# Fitting a minibinder to a Bro domain toxin

The surface this binder covers is mostly helical. On one side lies a hydrophobic strip of leucine and valine, and on the other, aromatic rings sit among arginines and acidic side chains. It belongs to a Bro domain protein from Abiotrophia, the toxin component of a toxin-antitoxin system.

Target sequence: MATNVNKNTNKANSLSPQDVQTVLAALMKLASDRPALESRPEPVILPAVAEGLASIRRQCLRDWLGGPQAPAYLNEGLRYRLFHQAQRDFKLQFEVSRFDMIRQGDKQAALDFWAKWQPASALRQAIQACNEREGQDL

The binder has 78 residues and four helices.

Starting sequence: KFSEEEKEAFVELKRAFRDFPQEELKKKAFKILKKLLKKLGNSKKFKKDAEKHLKLAKKDKEGFEMYMDYVQDKIEEN

In silico complex, binder last:
Amino acid sequence: MATNVNKNTNKANSLSPQDVQTVLAALMKLASDRPALESRPEPVILPAVAEGLASIRRQCLRDWLGGPQAPAYLNEGLRYRLFHQAQRDFKLQFEVSRFDMIRQGDKQAALDFWAKWQPASALRQAIQACNEREGQDL
Amino acid sequence: KFSEEEKEAFVELKRAFRDFPQEELKKKAFKILKKLLKKLGNSKKFKKDAEKHLKLAKKDKEGFEMYMDYVQDKIEEN
């Protein structure tokens, strides 16, 4: 019943050009202040590749929930369970502690992982039950 | 409706929260994130949800990342 379809957004809440410049300045300062140790030539994927992987993960998980309008997608608990299970399985598969620490040689395998990954049976059943229960109007 | 500048700012904020330790981010970055979230929804329930997840940024980085992914979907729908 209650949804986020409130259309009370107004132009007073718009992000100003000054706000954009504040974000960019903060990023530049963080980059210039970081120690050279973190810029060592390690064979991990580039930030742009990490962004691409995150986008594919986002699409994969959204599809498993039934799409952005599905009751399971709108269910925070199911999104949380799905995300954590996916991240745990990904990190175990590639033996990394962080999603963005994939080695460059593993780039294609990491991309292919999301094409084959699926949630555990109990979570799949919970998602299906949520979408069937909430998708039927009585 | 979100402008292309606002969408780009959100993506850059999402990247900043992923790539940099939260304690290094300035209060201004969180304030800008709050402004984008407020534009997305201004109901009492939405504000409470946003505040809950902003607290995750310090103690559950993956839980916060999940929330940022969800917010990006909502921004793209508008």
């Amino acid at each position: 019943m209650a949804t986020n379809v409130n259309k009370n957004t107004n132009k007073a809440n718009s992000l100003s050009p000054q706000d954009v410049q504040t974000v960019l300045a903060a990023l530049m300062k963080l980059a210039s202040d970081r120690p050279a140790l973190e810029s060592r030539p390690e064979p991990v994927i580039l930030p742009a590749v990490a962004e691409g992987l995150a986008s594919i993960r986002r699409q994969c998980l959204r599809d498993w929930l039934g799409g952005p309008q599905a009751p399971a997608y709108l269910n925070e608990g199911l999104r949380y369970r799905l995300f954590h299970q996916a991240q745990r399985d990904f990190k175990l598969q590639f033996e990394v502690s962080r999603f963005d620490m994939i080695r460059q040689g593993d780039k294609q395998a990491a991309l292919d992982f999301w094409a084959k990954w699926q949630p555990a049976s109990a979570l799949r059943q919970a998602i299906q039950a949520c979408n069937e229960r909430e998708g039927q109007d009585l | 409706k979100f402008s292309e500048e606002e969408k780009e700012a959100f993506v850059e904020l999402k990247r900043a929260f992923r790539d940099f330790p939260q304690e290094e981010l300035k209060k201004k970055a969180f304030k800008i994130l709050k402004k984008l979230l407020k534009k997305l929804g201004n109901s009492k329930k939405f504000k409470k949800d946003a505040e809950k997840h902003l607290k995750l940024a310090k103690k559950d980085k993956e839980g916060f990342e999940m929330y940022m992914d969800y917010v990006q979907d909502k921004i793209e729908e508008n």

All structures and binding outcomes here are computed predictions, and none has been measured. Each round mutates the baseline, the best binder so far, and is judged against it.

## Round 1: Glu12→Ala

Glu12, on the binder's first helix, only grazes target Val23 and Leu27. The binder bearing alanine here is predicted to stick better and becomes the baseline. Ala12 settles against target Leu27, and the gain probably comes from removing a carboxylate from the edge of a greasy surface.

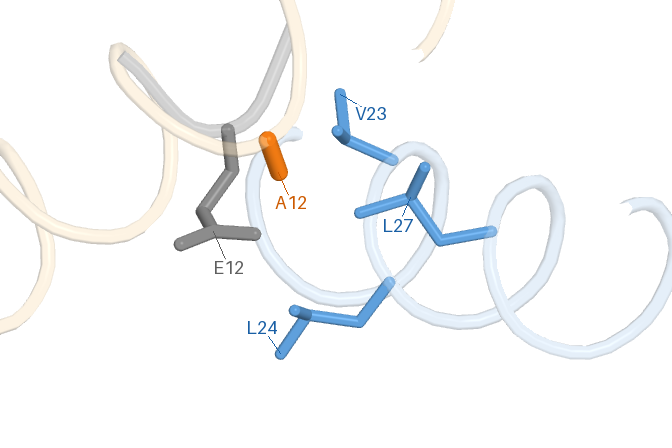
Glu12→Ala beside target Val23, Leu24 and Leu27, with the old side chain gray, the new one orange and target residues blue. These views use one predicted model apiece and draw its polar contacts as dashes; the description keeps to bonds found in a majority of the models.

## Round 2: Lys35→Leu/His53→Gln/Glu77→Asp

Binder Lys35 (helix 2) touches target Ala12 and pairs with Asp19. His53 (helix 3) rests on target Glu76 and hydrogen-bonds to Arg79, while Glu77 (helix 4) brushes target Pro68 and Tyr73.

With these mutations, the modelled binder holds far less firmly, so they are dropped. The pose shifts: Leu35 lies along target Asn13 to Leu15, Gln53 hydrogen-bonds to target Glu76, and Asp77 makes only glancing contact. Binder Lys52 and Leu56 lose their packing, suggesting a loosened helix 3, but no single mutation can be blamed.

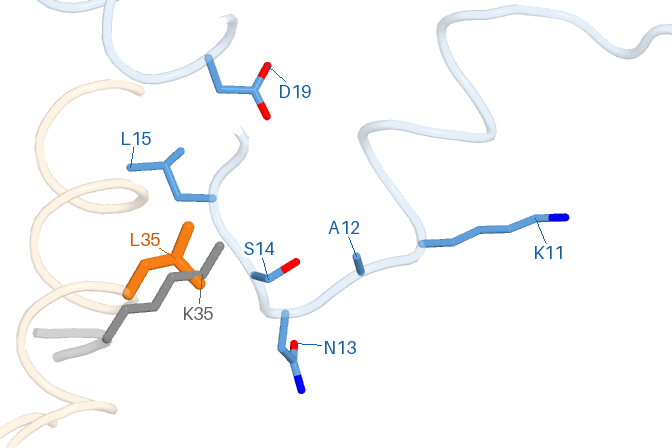
Lys35→Leu with target Lys11 to Leu15 and Asp19.

## Round 3: Arg15→Ile/Arg18→Tyr/Asp19→Ala

On binder helix 1, Arg15 skims target Pro47 and Glu51, and Arg18 leans on target Asp100. Asp19 forms a salt bridge with target Arg98 but also sits near the like-charged Asp100.

When you put all three in, predicted affinity rises, and they are kept. Tyr18 nestles among target Pro47, Ala50, Glu51, Ala54, Phe99 and Asp100. Ile15 covers target Pro47, Ala48 and Glu51, Ala19 meets the same proline, and binder Lys14 gains a salt bridge to Glu51. This patch seems to prefer nonpolar and aromatic cover to a cluster of charges, though the credit belongs to the set.

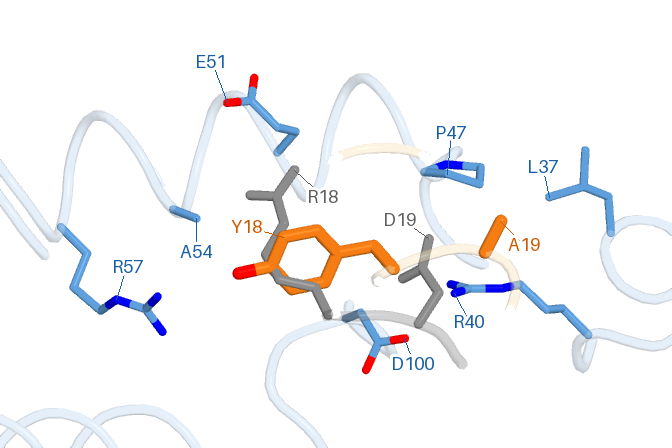
Arg18→Tyr/Asp19→Ala near target Pro47, Glu51, Ala54 and Asp100, with the old binder laid onto the new pose.

## Round 4: Lys35→Leu/His53→Glu

Binder Lys35 still pairs with target Asp19, and His53 contacts target Glu76 and Arg79. The binder bearing both mutations is predicted to stick better, and both carry forward.

Leu35 packs against target Leu15, and Glu53 forms a salt bridge with target Arg79, each a plausible chemical match. Since Leu35 also appears in round 2, that loss more likely involves Gln53 or Asp77, although the baseline has since changed.

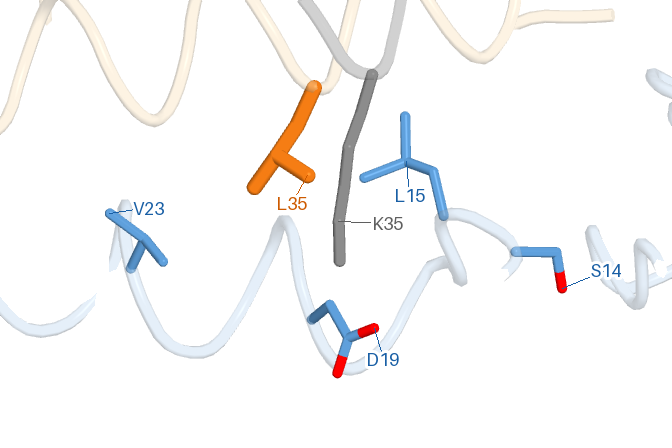
Lys35→Leu with target Ser14, Leu15, Asp19 and Val23.

## Round 5: Glu77→Gln

Near the binder's C-terminus, Glu77 now touches target Pro68 and hydrogen-bonds to Gln69. With glutamine, the binder is expected to hold less firmly, so glutamate stays.

Gln77 keeps the proline contact but loses the hydrogen bond, and the pose shifts, disturbing helix 4 at target Arg79 and Phe83. Given round 2's aspartate, both charge and reach may matter here.

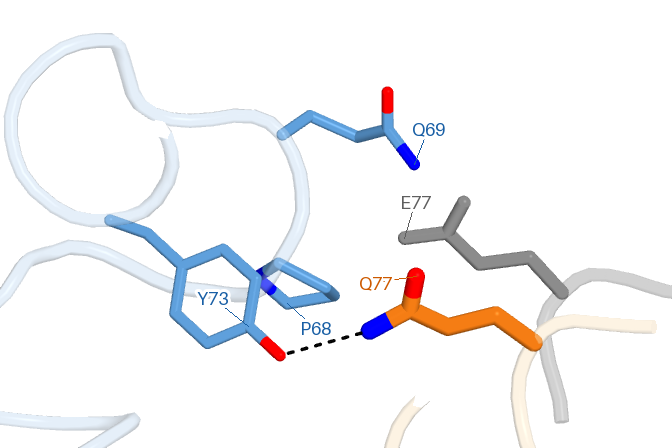
Glu77→Gln with target Pro68, Gln69 and Tyr73.

## Round 6: Gly41→His

Gly41, in the loop between binder helices 2 and 3, has no lasting contact with the target. When you put histidine there, computed affinity falls, and the baseline stands. His41 finds no partner either, so contacts offer no explanation; perhaps the turn needs glycine's backbone freedom.

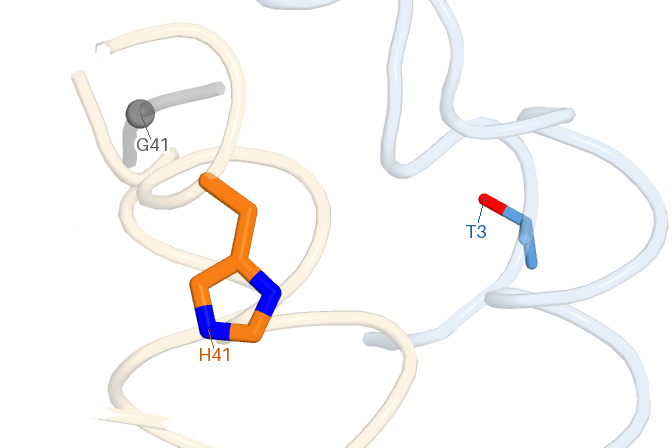
Gly41→His with target Thr3.

## Round 7: Phe30→Ile

Phe30, on binder helix 2, does not steadily engage the target. The binder bearing isoleucine is predicted to stick better and becomes the baseline.

Ile30 also stays off the target, and binder Glu77 slips away from target Pro68, so the interface does not account for the gain. The binder's own helices may pack more comfortably.

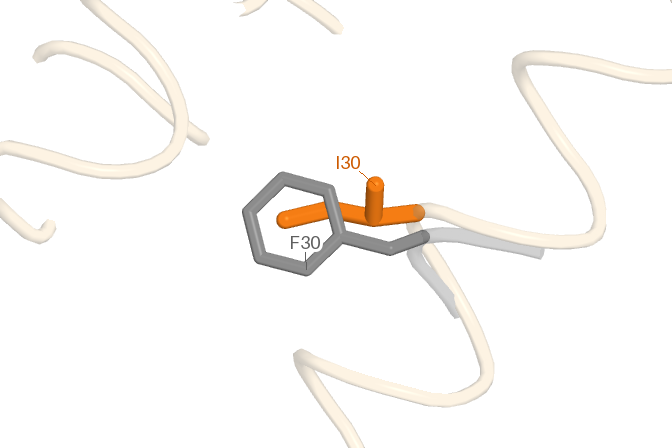
Phe30→Ile, with no target residue close enough to draw.

## Round 8: Glu51→Lys

The binder's Glu51, on helix 3, has no regular partner on the target. With lysine, the modelled binder holds about as firmly, and the baseline is unchanged. Lys51 is likewise unengaged, which probably explains why reversing the charge matters so little.

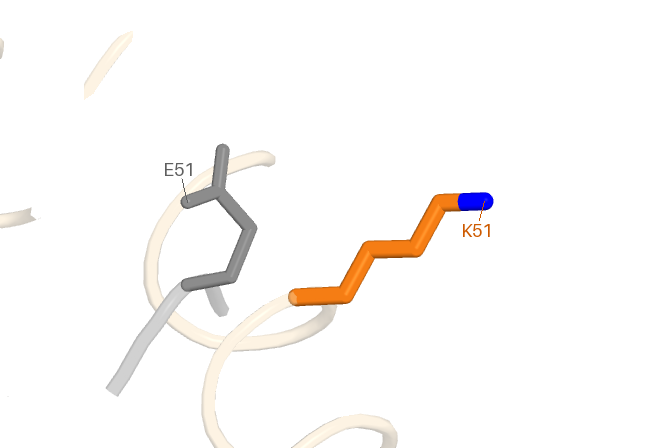
Glu51→Lys, with no target residue in drawing range.

## Round 9: Val11→Leu/Tyr70→Trp/Gln72→Ser

Binder Val11, on helix 1, makes no persistent target contact. On helix 4, Tyr70 grazes target Arg79 and Gln72 lies against target Arg58. When you put these mutations in, predicted affinity roughly holds, and none is kept.

Leu11 reaches target Glu51, Trp70 meets target Tyr73, and Ser72 stays on Arg58. Binder Asp69 also gains a salt bridge to target Arg57, yet the added contacts bring no net benefit.

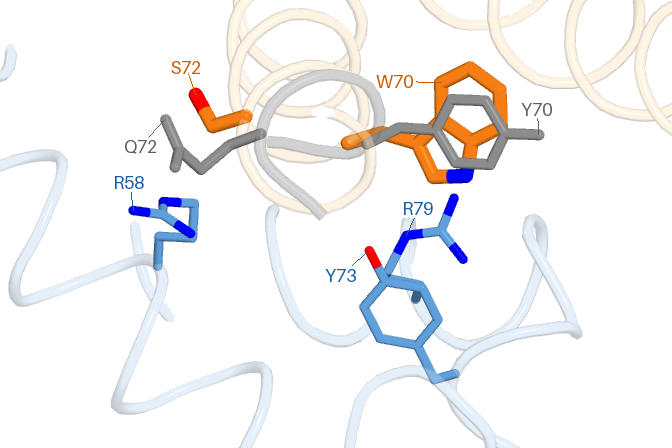
Tyr70→Trp/Gln72→Ser with target Arg58, Tyr73 and Arg79.

## Round 10: Asp60→Met

Asp60, in the loop before binder helix 4, hydrogen-bonds to target Tyr80 and His84 while resting on the tyrosine. The binder bearing methionine is predicted to stick far worse and is set aside.

Met60 still touches Tyr80, but both hydrogen bonds vanish, and helix 1 loses contacts with target Leu27 and Phe99. Hydrophobic bulk apparently cannot replace a short, well-placed hydrogen-bond acceptor.

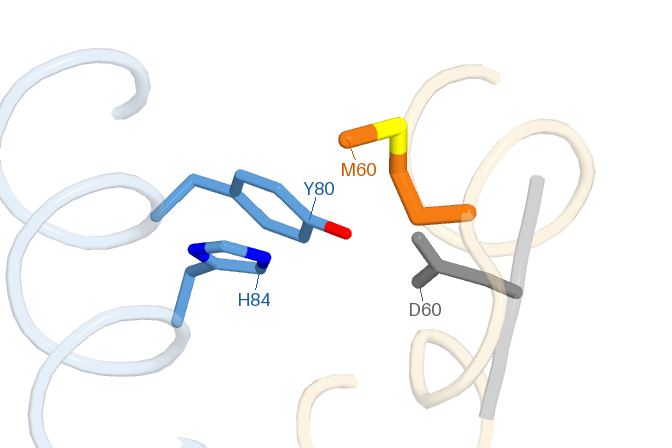
Asp60→Met with target Tyr80 and His84.

## Round 11: Tyr70→Trp

Binder Tyr70, only lightly touching target Arg79, now changes alone. With tryptophan, the predicted hold is about as firm, so tyrosine stays.

Trp70 again meets target Tyr73, while binder Leu13 leaves target Leu27. The larger ring seems merely tolerated, implying that round 9's other two mutations are together about neutral too.

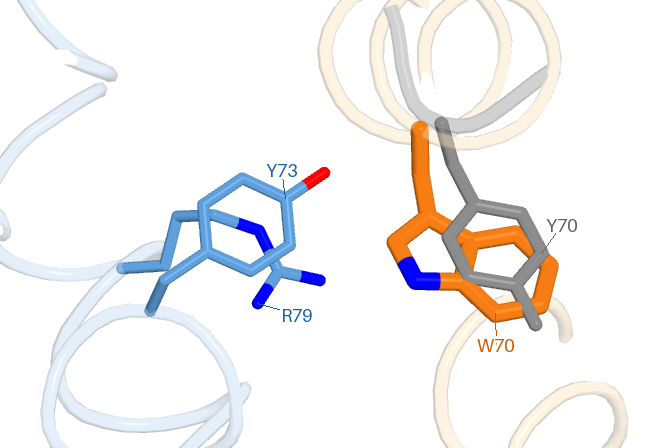
Tyr70→Trp with target Tyr73 and Arg79.

## Round 12: Phe20→Tyr

Phe20, in the loop after binder helix 1, sits against target Ala31 and Arg34. When you add the hydroxyl, computed affinity stays about level, and the baseline remains.

Tyr20 moves onto target Leu30, and binder Tyr18 loses a backbone hydrogen bond to target Arg40. Either ring can apparently find a seat here.

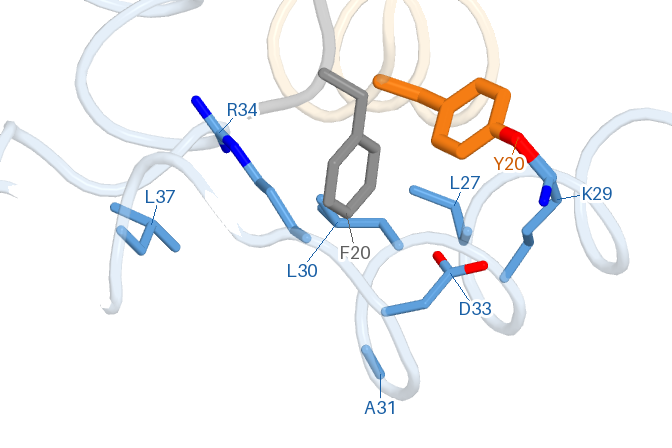
Phe20→Tyr near target Leu27, Leu30, Ala31 and Arg34.

## Round 13: Glu6→Asn/Leu25→Arg/Glu62→Gly

Binder Glu6 (helix 1) contacts target Leu15 and Val20, and Leu25 (helix 2) contacts target Leu30. Glu62 (helix 4) lies across target Phe83, His84 and Gln87 and pairs with Lys91.

The binder bearing all three mutations is predicted to stick far worse and is discarded. It cannot be placed reliably, so its contacts are unknown. Putting a charge against a leucine and stripping a well-connected side chain from a helix are both plausible causes, but none of the three changes is isolated.

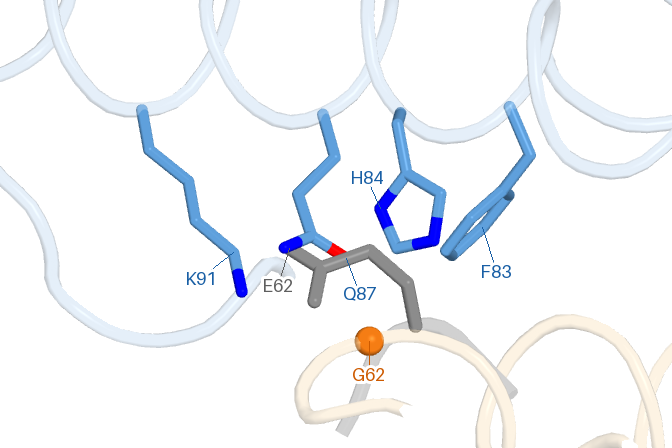
Glu62→Gly with target Phe83, His84, Gln87 and Lys91.

## Round 14: Leu36→Phe/Asn42→Asp

Leu36, on binder helix 2, just reaches target Leu15, while Asn42 in the next loop has no stable partner. With this pair, the modelled binder holds about as firmly, and neither is adopted.

Phe36 packs more fully against Leu15, and Asp42 remains free. Target Arg58 gains a hydrogen bond from binder Gln72 but also the nearby positive charge of binder Lys14, effects that may offset each other.

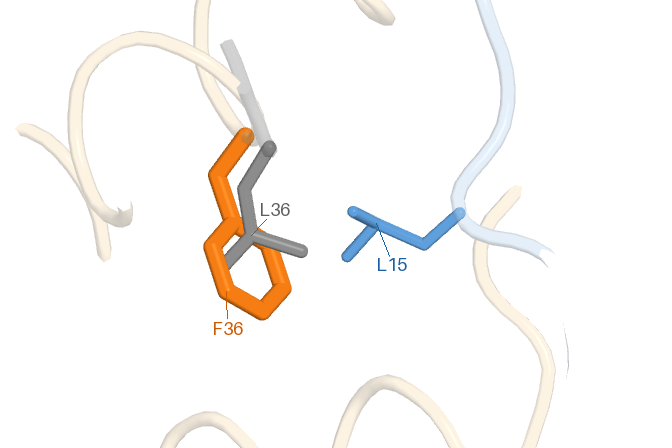
Leu36→Phe with target Leu15.

## Round 15: Asp60→Ile/Asp69→Leu/Glu76→Leu

Binder Asp60 hydrogen-bonds to target Tyr80 and His84. On binder helix 4, Asp69 lies against target Arg58, and Glu76 forms salt bridges with target Arg58 and Arg62.

When you make all three hydrophobic, predicted affinity falls steeply, and the baseline stands. No trustworthy pose emerges. Round 10 suggests that losing Asp60 could suffice, and removing acids that face arginines probably compounds it.

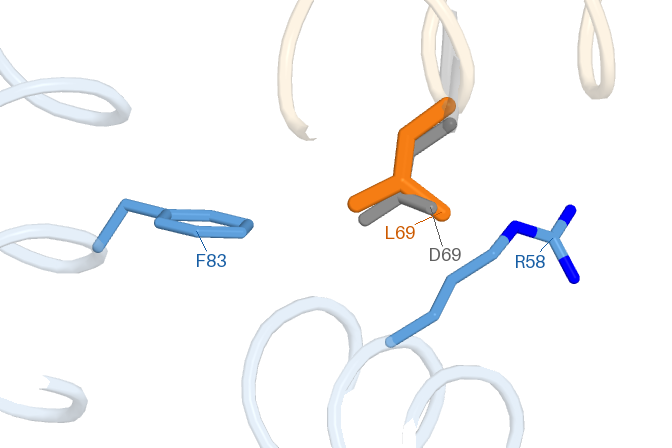
Asp69→Leu near target Arg58 and Phe83, with the variant laid onto the earlier design's pose.

## Round 16: Asn42→His/Lys59→Met

Binder Asn42 lies in a loop with no steady partner, and Lys59, ending helix 3, brushes target Tyr80. With these mutations, the binder is expected to hold far less firmly, and both are dropped.

His42 grazes target Asn13, and Met59 makes no lasting contact. Binder Leu56 comes off target Glu76 and Tyr80, and binder Leu13 off target Leu27. The damage looks indirect and cannot be assigned to either mutation.

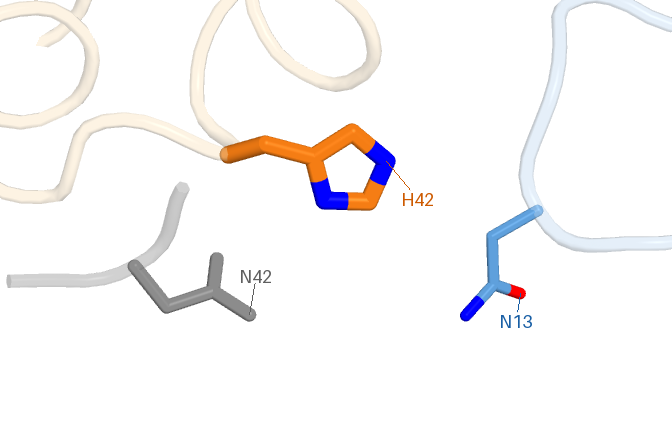
Asn42→His near target Asn13, with the old binder laid onto the new pose.

## The final design

The best design is the round 7 baseline, carrying Glu12→Ala/Arg15→Ile/Arg18→Tyr/Asp19→Ala/Phe30→Ile/Lys35→Leu/His53→Glu. It is predicted to bind far better than the start, with a confidently modelled interface.

Final sequence: KFSEEEKEAFVALKIAFYAFPQEELKKKAIKILKLLLKKLGNSKKFKKDAEKELKLAKKDKEGFEMYMDYVQDKIEEN

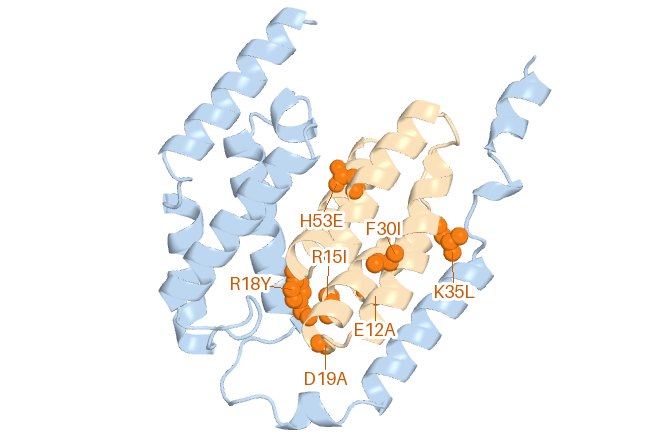
The final complex, with the target pale blue, the binder pale orange and side chains that differ from the start as orange spheres.

## What this target wants

Along binder helices 1 and 2, the predictions favor mostly nonpolar side chains. Ala9, Leu13, Leu25, Ile32 and Leu35 cover the target's hydrophobic strip, with alanine preferred over glutamate at position 12. Ile15, Tyr18 and Ala19 together surround target Pro47, and either phenylalanine or tyrosine serves at position 20.

Across the binder's other half, they favor acids: Glu53 for target Arg79, Asp60 for Tyr80 and His84, and Glu62 for Lys91. Binder Glu65, Asp69, Asp73 and Glu76 face target Arg57, Arg58 and Arg62, while binder Leu56 and Met66 supply hydrophobic packing around target Tyr80.

The predictions argue against trading those acids for grease, most clearly at binder Asp60, and for keeping Glu77 and Gly41. Larger rings at positions 36 and 70 add contact without evident benefit. Positions off the interface still deserve attention, as the predicted preference for binder Ile30 shows.